Substitutions in a minibinder against a Chitinophaga DUF1842 protein

The target was a DUF1842 domain-containing protein from Chitinophaga.

Target sequence: MLKTVHIEAPAHNGLFAVQMDIGVNQPGAPVLHISLSVCPDTRQLTGTGQLLANTRSHSFGITYLKGYCFSMPVTAAVEFPNVLIIMGVPYLAPRFSNAVPQPNMEIFLELDNAWKSGFCTYKYESDCAWYTVARVPAGFMEPRMLASVV

Starting binder: MFMTYKELRKIAEPYVDNPAKLLEVLAELFVKNSFKESVEAYEVLYENPNDVKALIKFLKEKE

This is the structural model for those sequences.
């Protein structure tokens, strides 16, 4: 059972969906929700993202995502072989803008062999400044729970 | 702020015989790399599995 698999999709060869919550489940921590359509044959992906934050400076709408995935050959030392490298651009209403939107987000996502969980580093622009969220959990975020320990 | 191709090559050179460790290092470096450099590095390593020398050659040509 030590074969290298060229495409590490959960179900099939072909277009598949990845939906995840990115962040720590703590009050005030930013959460990035992504919904991706991944094409393993071309290693390209598209989708949407939405940053949910605890401050008013993080209130932006839908970010359109485009990027690449790399299912790296699995070895004993590679725990998250599915690497996704993603660029985000803000949604601009087509009727009111001829401008090409500038990227406002970059995402580095590393996922386990099943494409279910992993870690993410992302950068985003808000109020003319760039912020980095470094190596936070990515996966399914359970409903927020009250912190009861130190 | 952004890492140059020369700087990335110098970081990769010690890992010629340890491609798994290089992947760990590259993941940590994303904070400092742009989208373009990250995609290029991973594409080379994907197309040349376990061949850190291929990445080093690519980076040297881009310098």
């Amino acid at each position: 059972m030590l074969k290298t698999v060229h495409i590490e999709a959960p179900a099939h060869n072909g277009l598949f969906a990845v939906q995840m919550d990115i962040g720590v489940n703590q009050p005030g921590a930013p959460v990035l929700h992504i919904s991706l359509s991944v094409c393993p044959d071309t290693r390209q992906l598209t989708g949407t993202g939405q940053l949910l934050a605890n401050t008013r400076s993080h209130s932006f709408g839908i970010t359109y995502l485009k990027g690449y995935c790399f299912s790296m050959p699995v070895t004993a030392a590679v725990e998250f072989p599915n690497v996704l490298i993603i660029m985000g651009v803000p949604y601009l209403a087509p009727r009111f803008s001829n401008a090409v939107p500038q990227p406002n987000m970059e995402i580095f996502l590393e996922l386990d062999n099943a494409w279910k969980s992993g870690f993410c580093t992302y950068k985003y622009e808000s109020d003319c400044a760039w912020y980095t969220v470094a190596r936070v959990p990515a996966g399914f975020m359970e409903p927020r729970m009250l912190a009861s320990v130190v | 702020m952004f890492m140059t191709y020369k700087e990335l090559r110098k970081i990769a050179e010690p890992y010629v015989d340890n491609p798994a460790k290089l992947l760990e290092v590259l993941a940590e470096l994303f904070v400092k790399n742009s989208f373009k450099e990250s995609v290029e590095a991973y594409e080379v390593l994907y197309e040349n599995p376990n061949d850190v020398k291929a990445l080093i050659k690519f980076l040297k040509e881009k310098e």

All structures and binding outcomes described here were predicted by a computer model, and none was measured.

1. The first mutant carried V39W, in binder helix 3, where valine lay against target Y68 and I85. It greatly underperformed the starting design, the initial reference, in silico. The model could not place it on the target with confidence, which suggests that tryptophan was too large for the space valine had filled.

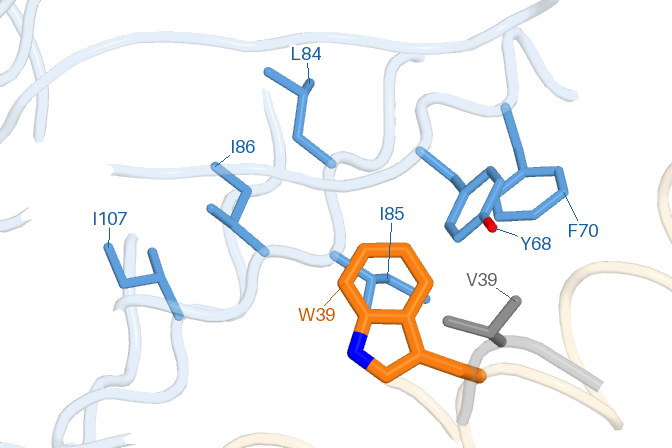
V39W overlaid on the earlier design's pose, with the old side chain gray, the new one orange, and target residues including Y68, F70 and I85 blue. Here and below, any dashes link polar atoms that lie close in one sampled model; only those that persist from model to model count as bonds in the text.

2. P14K in helix 1 was combined with N50G in a loop, replacing two residues that had no stable contact with the target. The mutant outperformed the reference in silico, and both substitutions were carried forward. Neither new residue made a stable contact either, so the contacts did not explain the gain, and neither substitution could be credited alone.

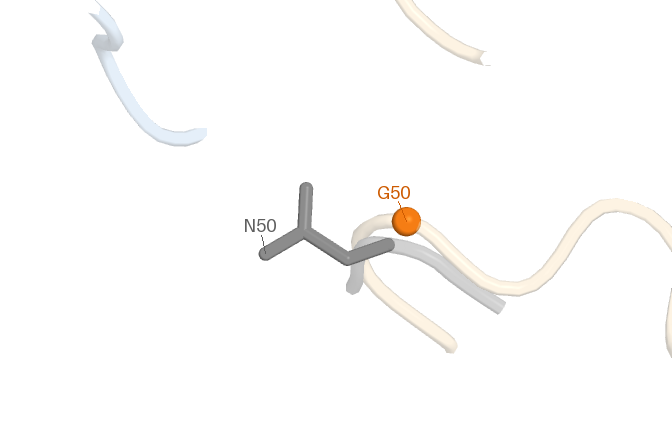
N50G, with no target residue near enough to be drawn.

3. V31W replaced a helix 2 valine that rested on target T132. By the model, this mutant was far less likely to bind than the reference. Tryptophan only grazed target T121, K123 and T132, probably because its large ring could not settle against this strand surface. A salt bridge gained between binder E47 and target R43 did not compensate.

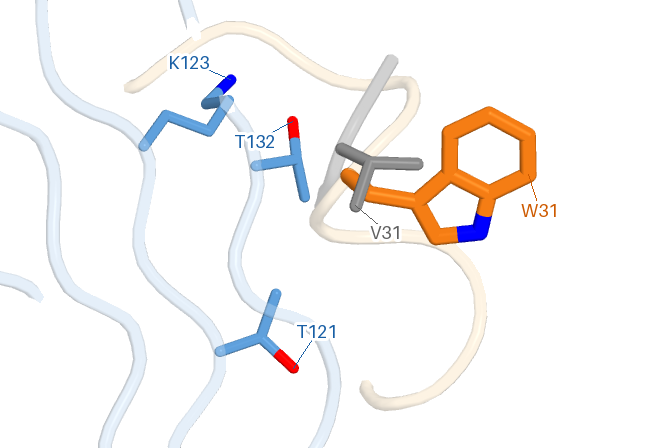
V31W beside target T121, K123 and T132.

4. F30Q was paired with V39I. In helix 2, F30 touched target E106, I107, F108, T121 and K123 and made a backbone hydrogen bond to K123, while V39 touched target Y68 and I85. The mutant underperformed in silico. I39 preserved valine's contacts, but Q30 kept only F108 and the hydrogen bond. Binder V31 gained a backbone hydrogen bond to K123, and binder F35 lost contact with Y68. Reduced packing by the polar glutamine was a plausible cause, although isoleucine may have contributed.

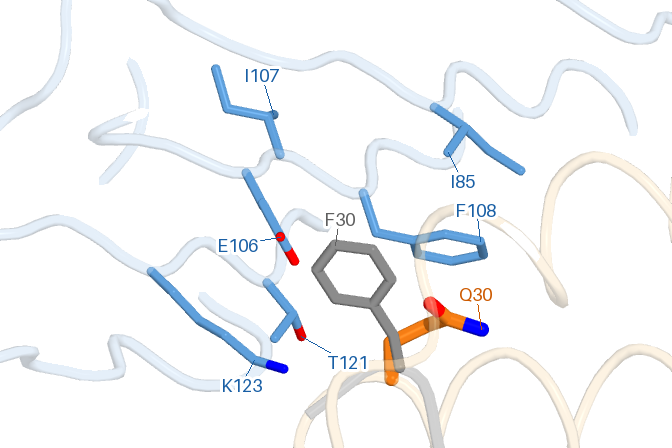
F30Q among target residues including E106, F108, T121 and K123.

5. F30W alone enlarged the ring that lay across target E106, I107, F108, T121 and K123. The model judged binding much less likely. Tryptophan retained those neighbors and added target Y122, but lost the backbone hydrogen bond to K123. The extra bulk may have disturbed the seating of helix 2, so that wider contact did not mean a closer fit.

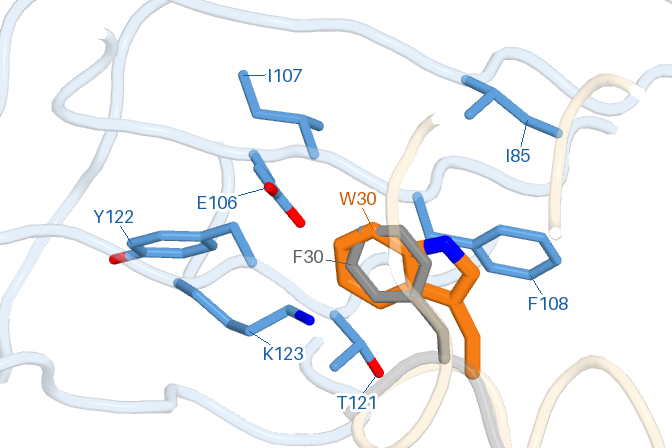
F30W among target residues including F108, T121, Y122 and K123.

6. N33M changed a residue in the loop between helices 2 and 3 whose backbone was hydrogen-bonded to target K123. The mutant outperformed the reference by a wide margin in silico and replaced it. M33 kept that bond, and binder V31 gained its own backbone bond to K123. Because methionine showed no packing against the target, its effect may have been indirect, perhaps through the conformation of the loop.

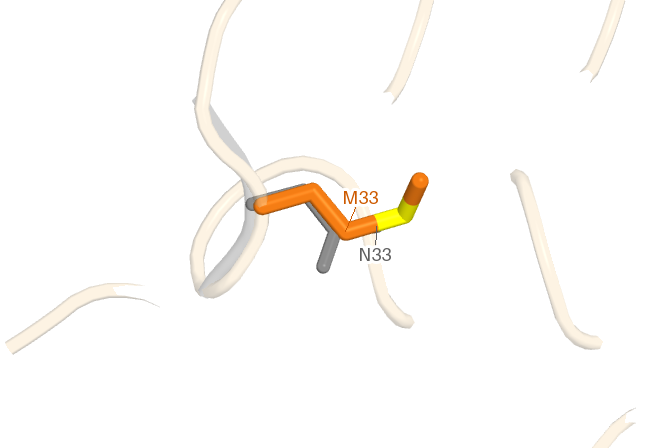
N33M, with no target residue within drawing distance.

7. V31D put an acidic group in place of the valine that now both touched target T132 and hydrogen-bonded to target K123. Predicted binding was about the same, and the reference was retained. Aspartate stayed against T132 but lost the backbone bond. Apparently neither that bond nor a hydrophobic side chain was essential here.

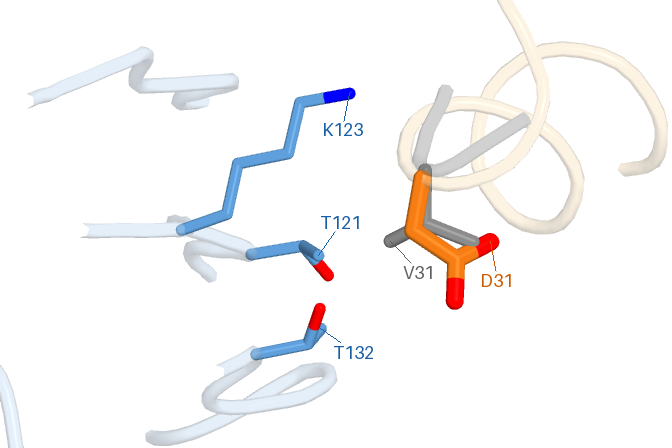
V31D beside target T121, K123 and T132.

8. L23K in helix 2 accompanied Y46L in helix 3. L23 had touched target M72, and Y46 had covered target R43, F70, S71 and M72. The mutant was less likely to bind, by the model. K23 reached target V78, hydrogen-bonded to the backbone of target F80 and formed a salt bridge with target E110, while L46 lost S71. The bond from binder M33 to target K123 and a salt bridge from binder E43 to target R43 also disappeared. The new polar contacts seemingly failed to offset these losses, but the two substitutions could not be separated.

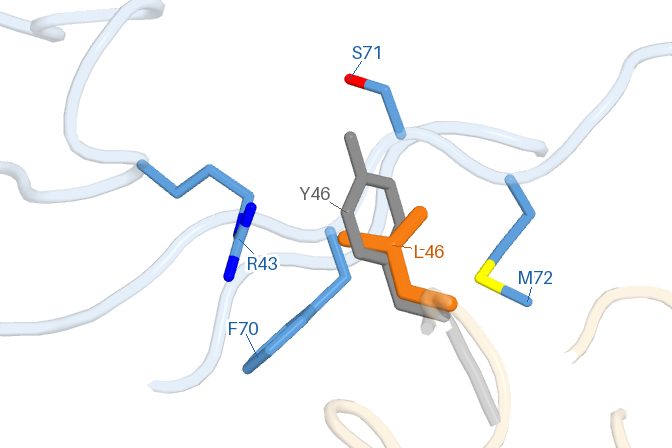
Y46L against target R43, F70, S71 and M72.

9. F30M and V39Y together altered the phenylalanine on the target's E106, I107, F108, T121 and K123 patch and the valine on its Y68 and I85. This mutant underperformed severely in silico. M30 packed against only F108 and T121, with a backbone bond to K123, and Y39 traded I85 for target F70. Binder F35 gained a backbone bond to E106, while binder E43 lost its salt bridge. In view of V39W, a bulky ring at position 39 was a likely cause, though F30M could not be excluded.

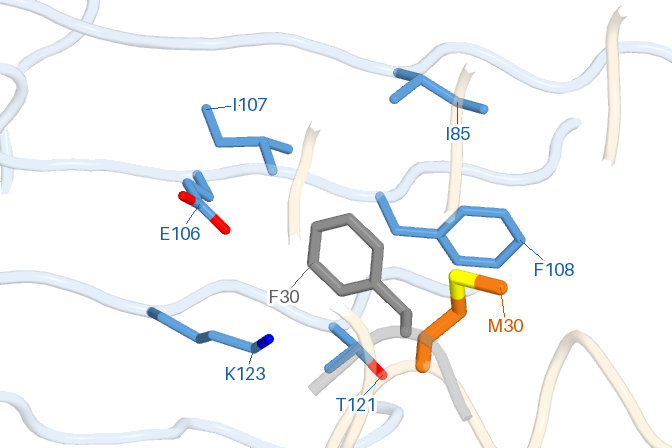
F30M among target residues including E106, F108, T121 and K123.

10. Y42W and Y46W enlarged two rings on helix 3. Y42 had lain on target F70, V83, I85 and F108, and Y46 on target R43, F70, S71 and M72. The mutant roughly matched the reference in silico and was not adopted. Both tryptophans kept those contacts, W42 added M72, and W46 hydrogen-bonded to the backbone of S71. This largely hydrophobic surface appeared to have room for bigger rings without rewarding them.

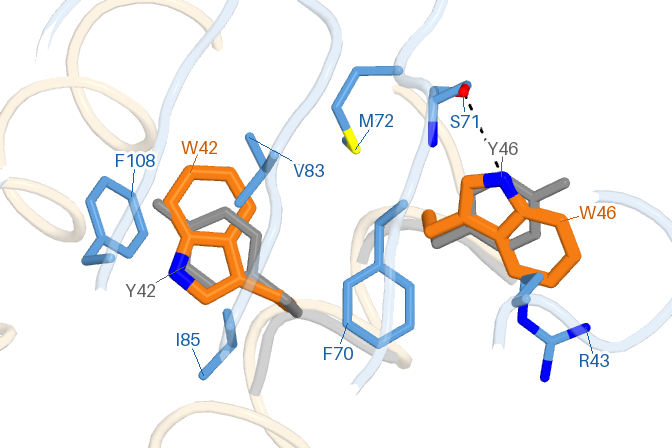
Y42W and Y46W over target R43, F70, S71, M72, V83, I85 and F108.

11. Y42F removed the hydroxyl from the ring on target F70, V83, I85 and F108, while P49A replaced a loop proline that rested on target P73. The model found binding about equally likely, so the reference stood. F42 kept all of tyrosine's partners, whereas A49 only brushed P73. Binder L23 gained contact with target V78, and binder F35 lost target Y68. The ring at position 42 probably mattered more than its hydroxyl.

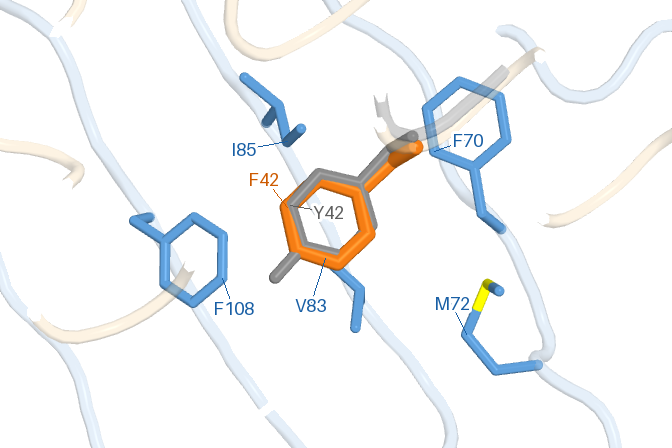
Y42F against target F70, M72, V83, I85 and F108.

12. V31P placed proline in helix 2, where valine touched target T132 and made a backbone bond to target K123. The mutant fell far below the reference in silico, and no reliable bound arrangement emerged. Since V31D had given up the same bond without penalty, a likelier explanation was distortion of the helix by proline, which restricts the backbone and lacks an amide hydrogen.

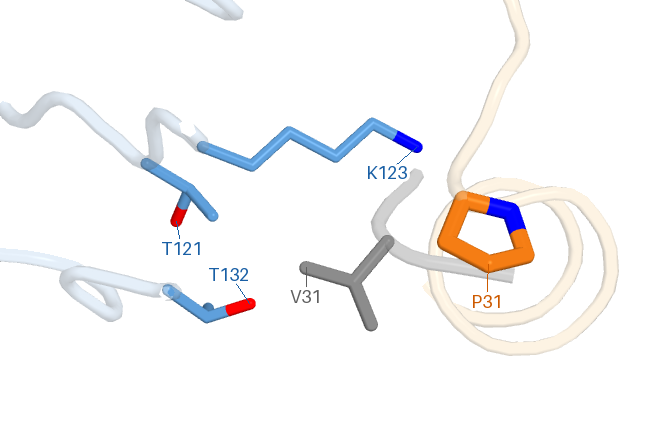
V31P overlaid on the earlier design's pose, near target T121, K123 and T132.

13. Y46F took the hydroxyl from the tyrosine covering target R43, F70, S71 and M72. Predicted binding changed little, and the substitution was not kept. Phenylalanine made the same contacts, although binder L23 lost its contact with M72. Here too, the ring appeared sufficient.

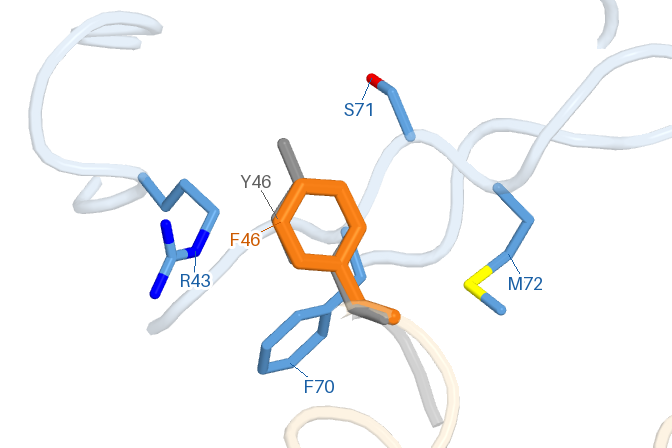
Y46F against target R43, F70, S71 and M72.

14. D17N neutralized a loop aspartate that had no consistent contact with the target. The mutant performed about as well in silico as the reference, which remained in place. Asparagine made no consistent contact either, suggesting that this charge mattered little to the interface.

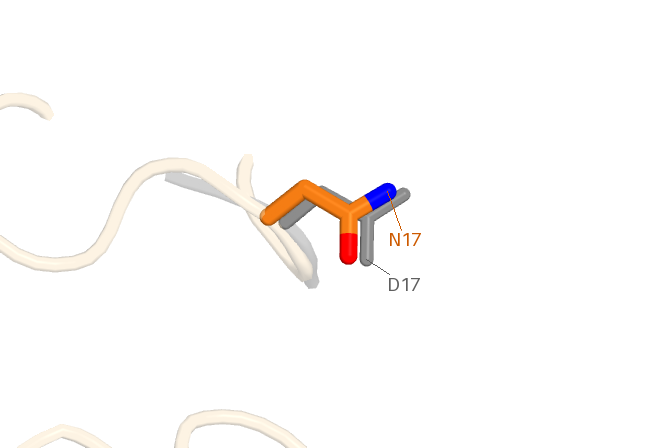
D17N, with no target residue close enough to appear.

15. A20K was combined with F30V, both in helix 2. A20 had scarcely reached target A77, while F30 spanned target E106, I107, F108, T121 and K123. By the model, the mutant was about as likely to bind as the reference, and it was set aside. K20 settled against A77, but V30 kept only F108 and T121. Binder M33 lost its bond to K123, and binder F35 its contact with E106. Either a small hydrophobic residue sufficed at position 30, or the lysine masked a loss.

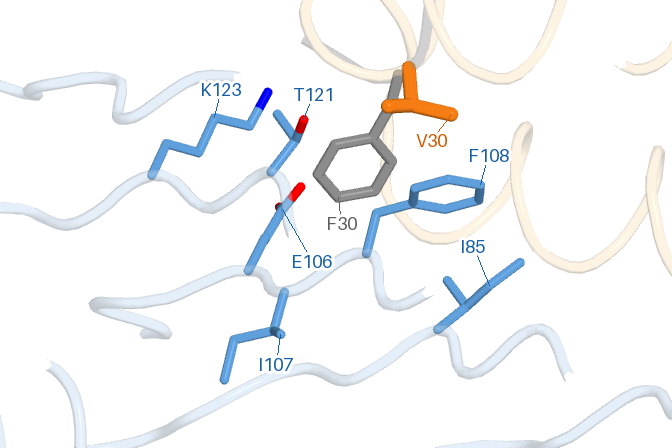
F30V among target residues including E106, F108, T121 and K123.

16. L45K introduced a charge into helix 3, where leucine made only glancing contact with target M72. The mutant greatly underperformed in silico. Lysine had no stable target contact, and binder V31 lost its backbone bond to target K123. These small changes did not account for so large a drop. Leucine may instead have supported the packing of the binder's own helices.

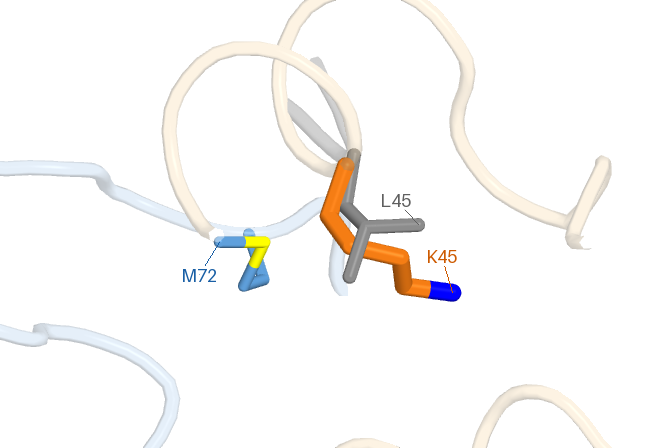
L45K near target M72.

The best design overall was mutant 6, which carried P14K, N33M and N50G. Its interface was predicted with confidence, and by the model it was far more likely to bind than the starting design.

Final binder: MFMTYKELRKIAEKYVDNPAKLLEVLAELFVKMSFKESVEAYEVLYENPGDVKALIKFLKEKE

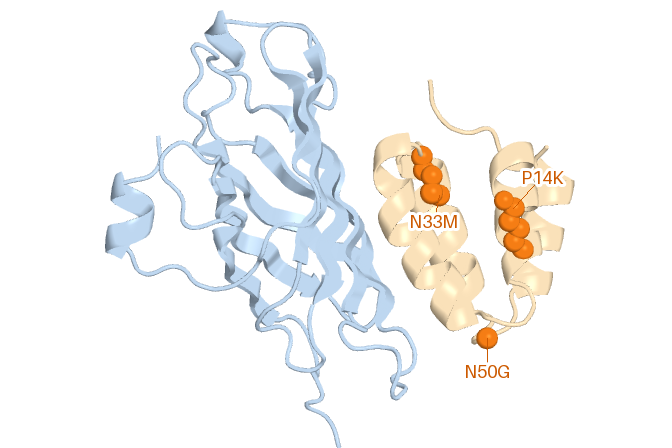
The final complex, with the target pale blue, the binder pale orange, and side chains that differ from the start shown as orange spheres.

For this target, the predictions favored two helices laying mostly hydrophobic side chains across its strands. On binder helix 2, L23 met target M72, A27 met target F108, and F30 covered the patch around target F108 and T121. On helix 3, F35, S38 and V39 gathered around target I85, Y42 and Y46 covered target F70, and E43 and E47 formed salt bridges with target R43. Positions 42 and 46 accepted every aromatic ring tried. Valine was preferred at 39, and a compact residue, either valine or aspartate, suited 31. Nothing improved on phenylalanine at 30, although valine matched it when accompanied by A20K. The model also favored methionine at 33, whose backbone bonded to target K123, and the pair K14 and G50 outside the interface. It disfavored tryptophan at 30 or 31, proline at 31, large rings at 39 and lysine at 45, as well as the combinations F30Q with V39I and L23K with Y46L.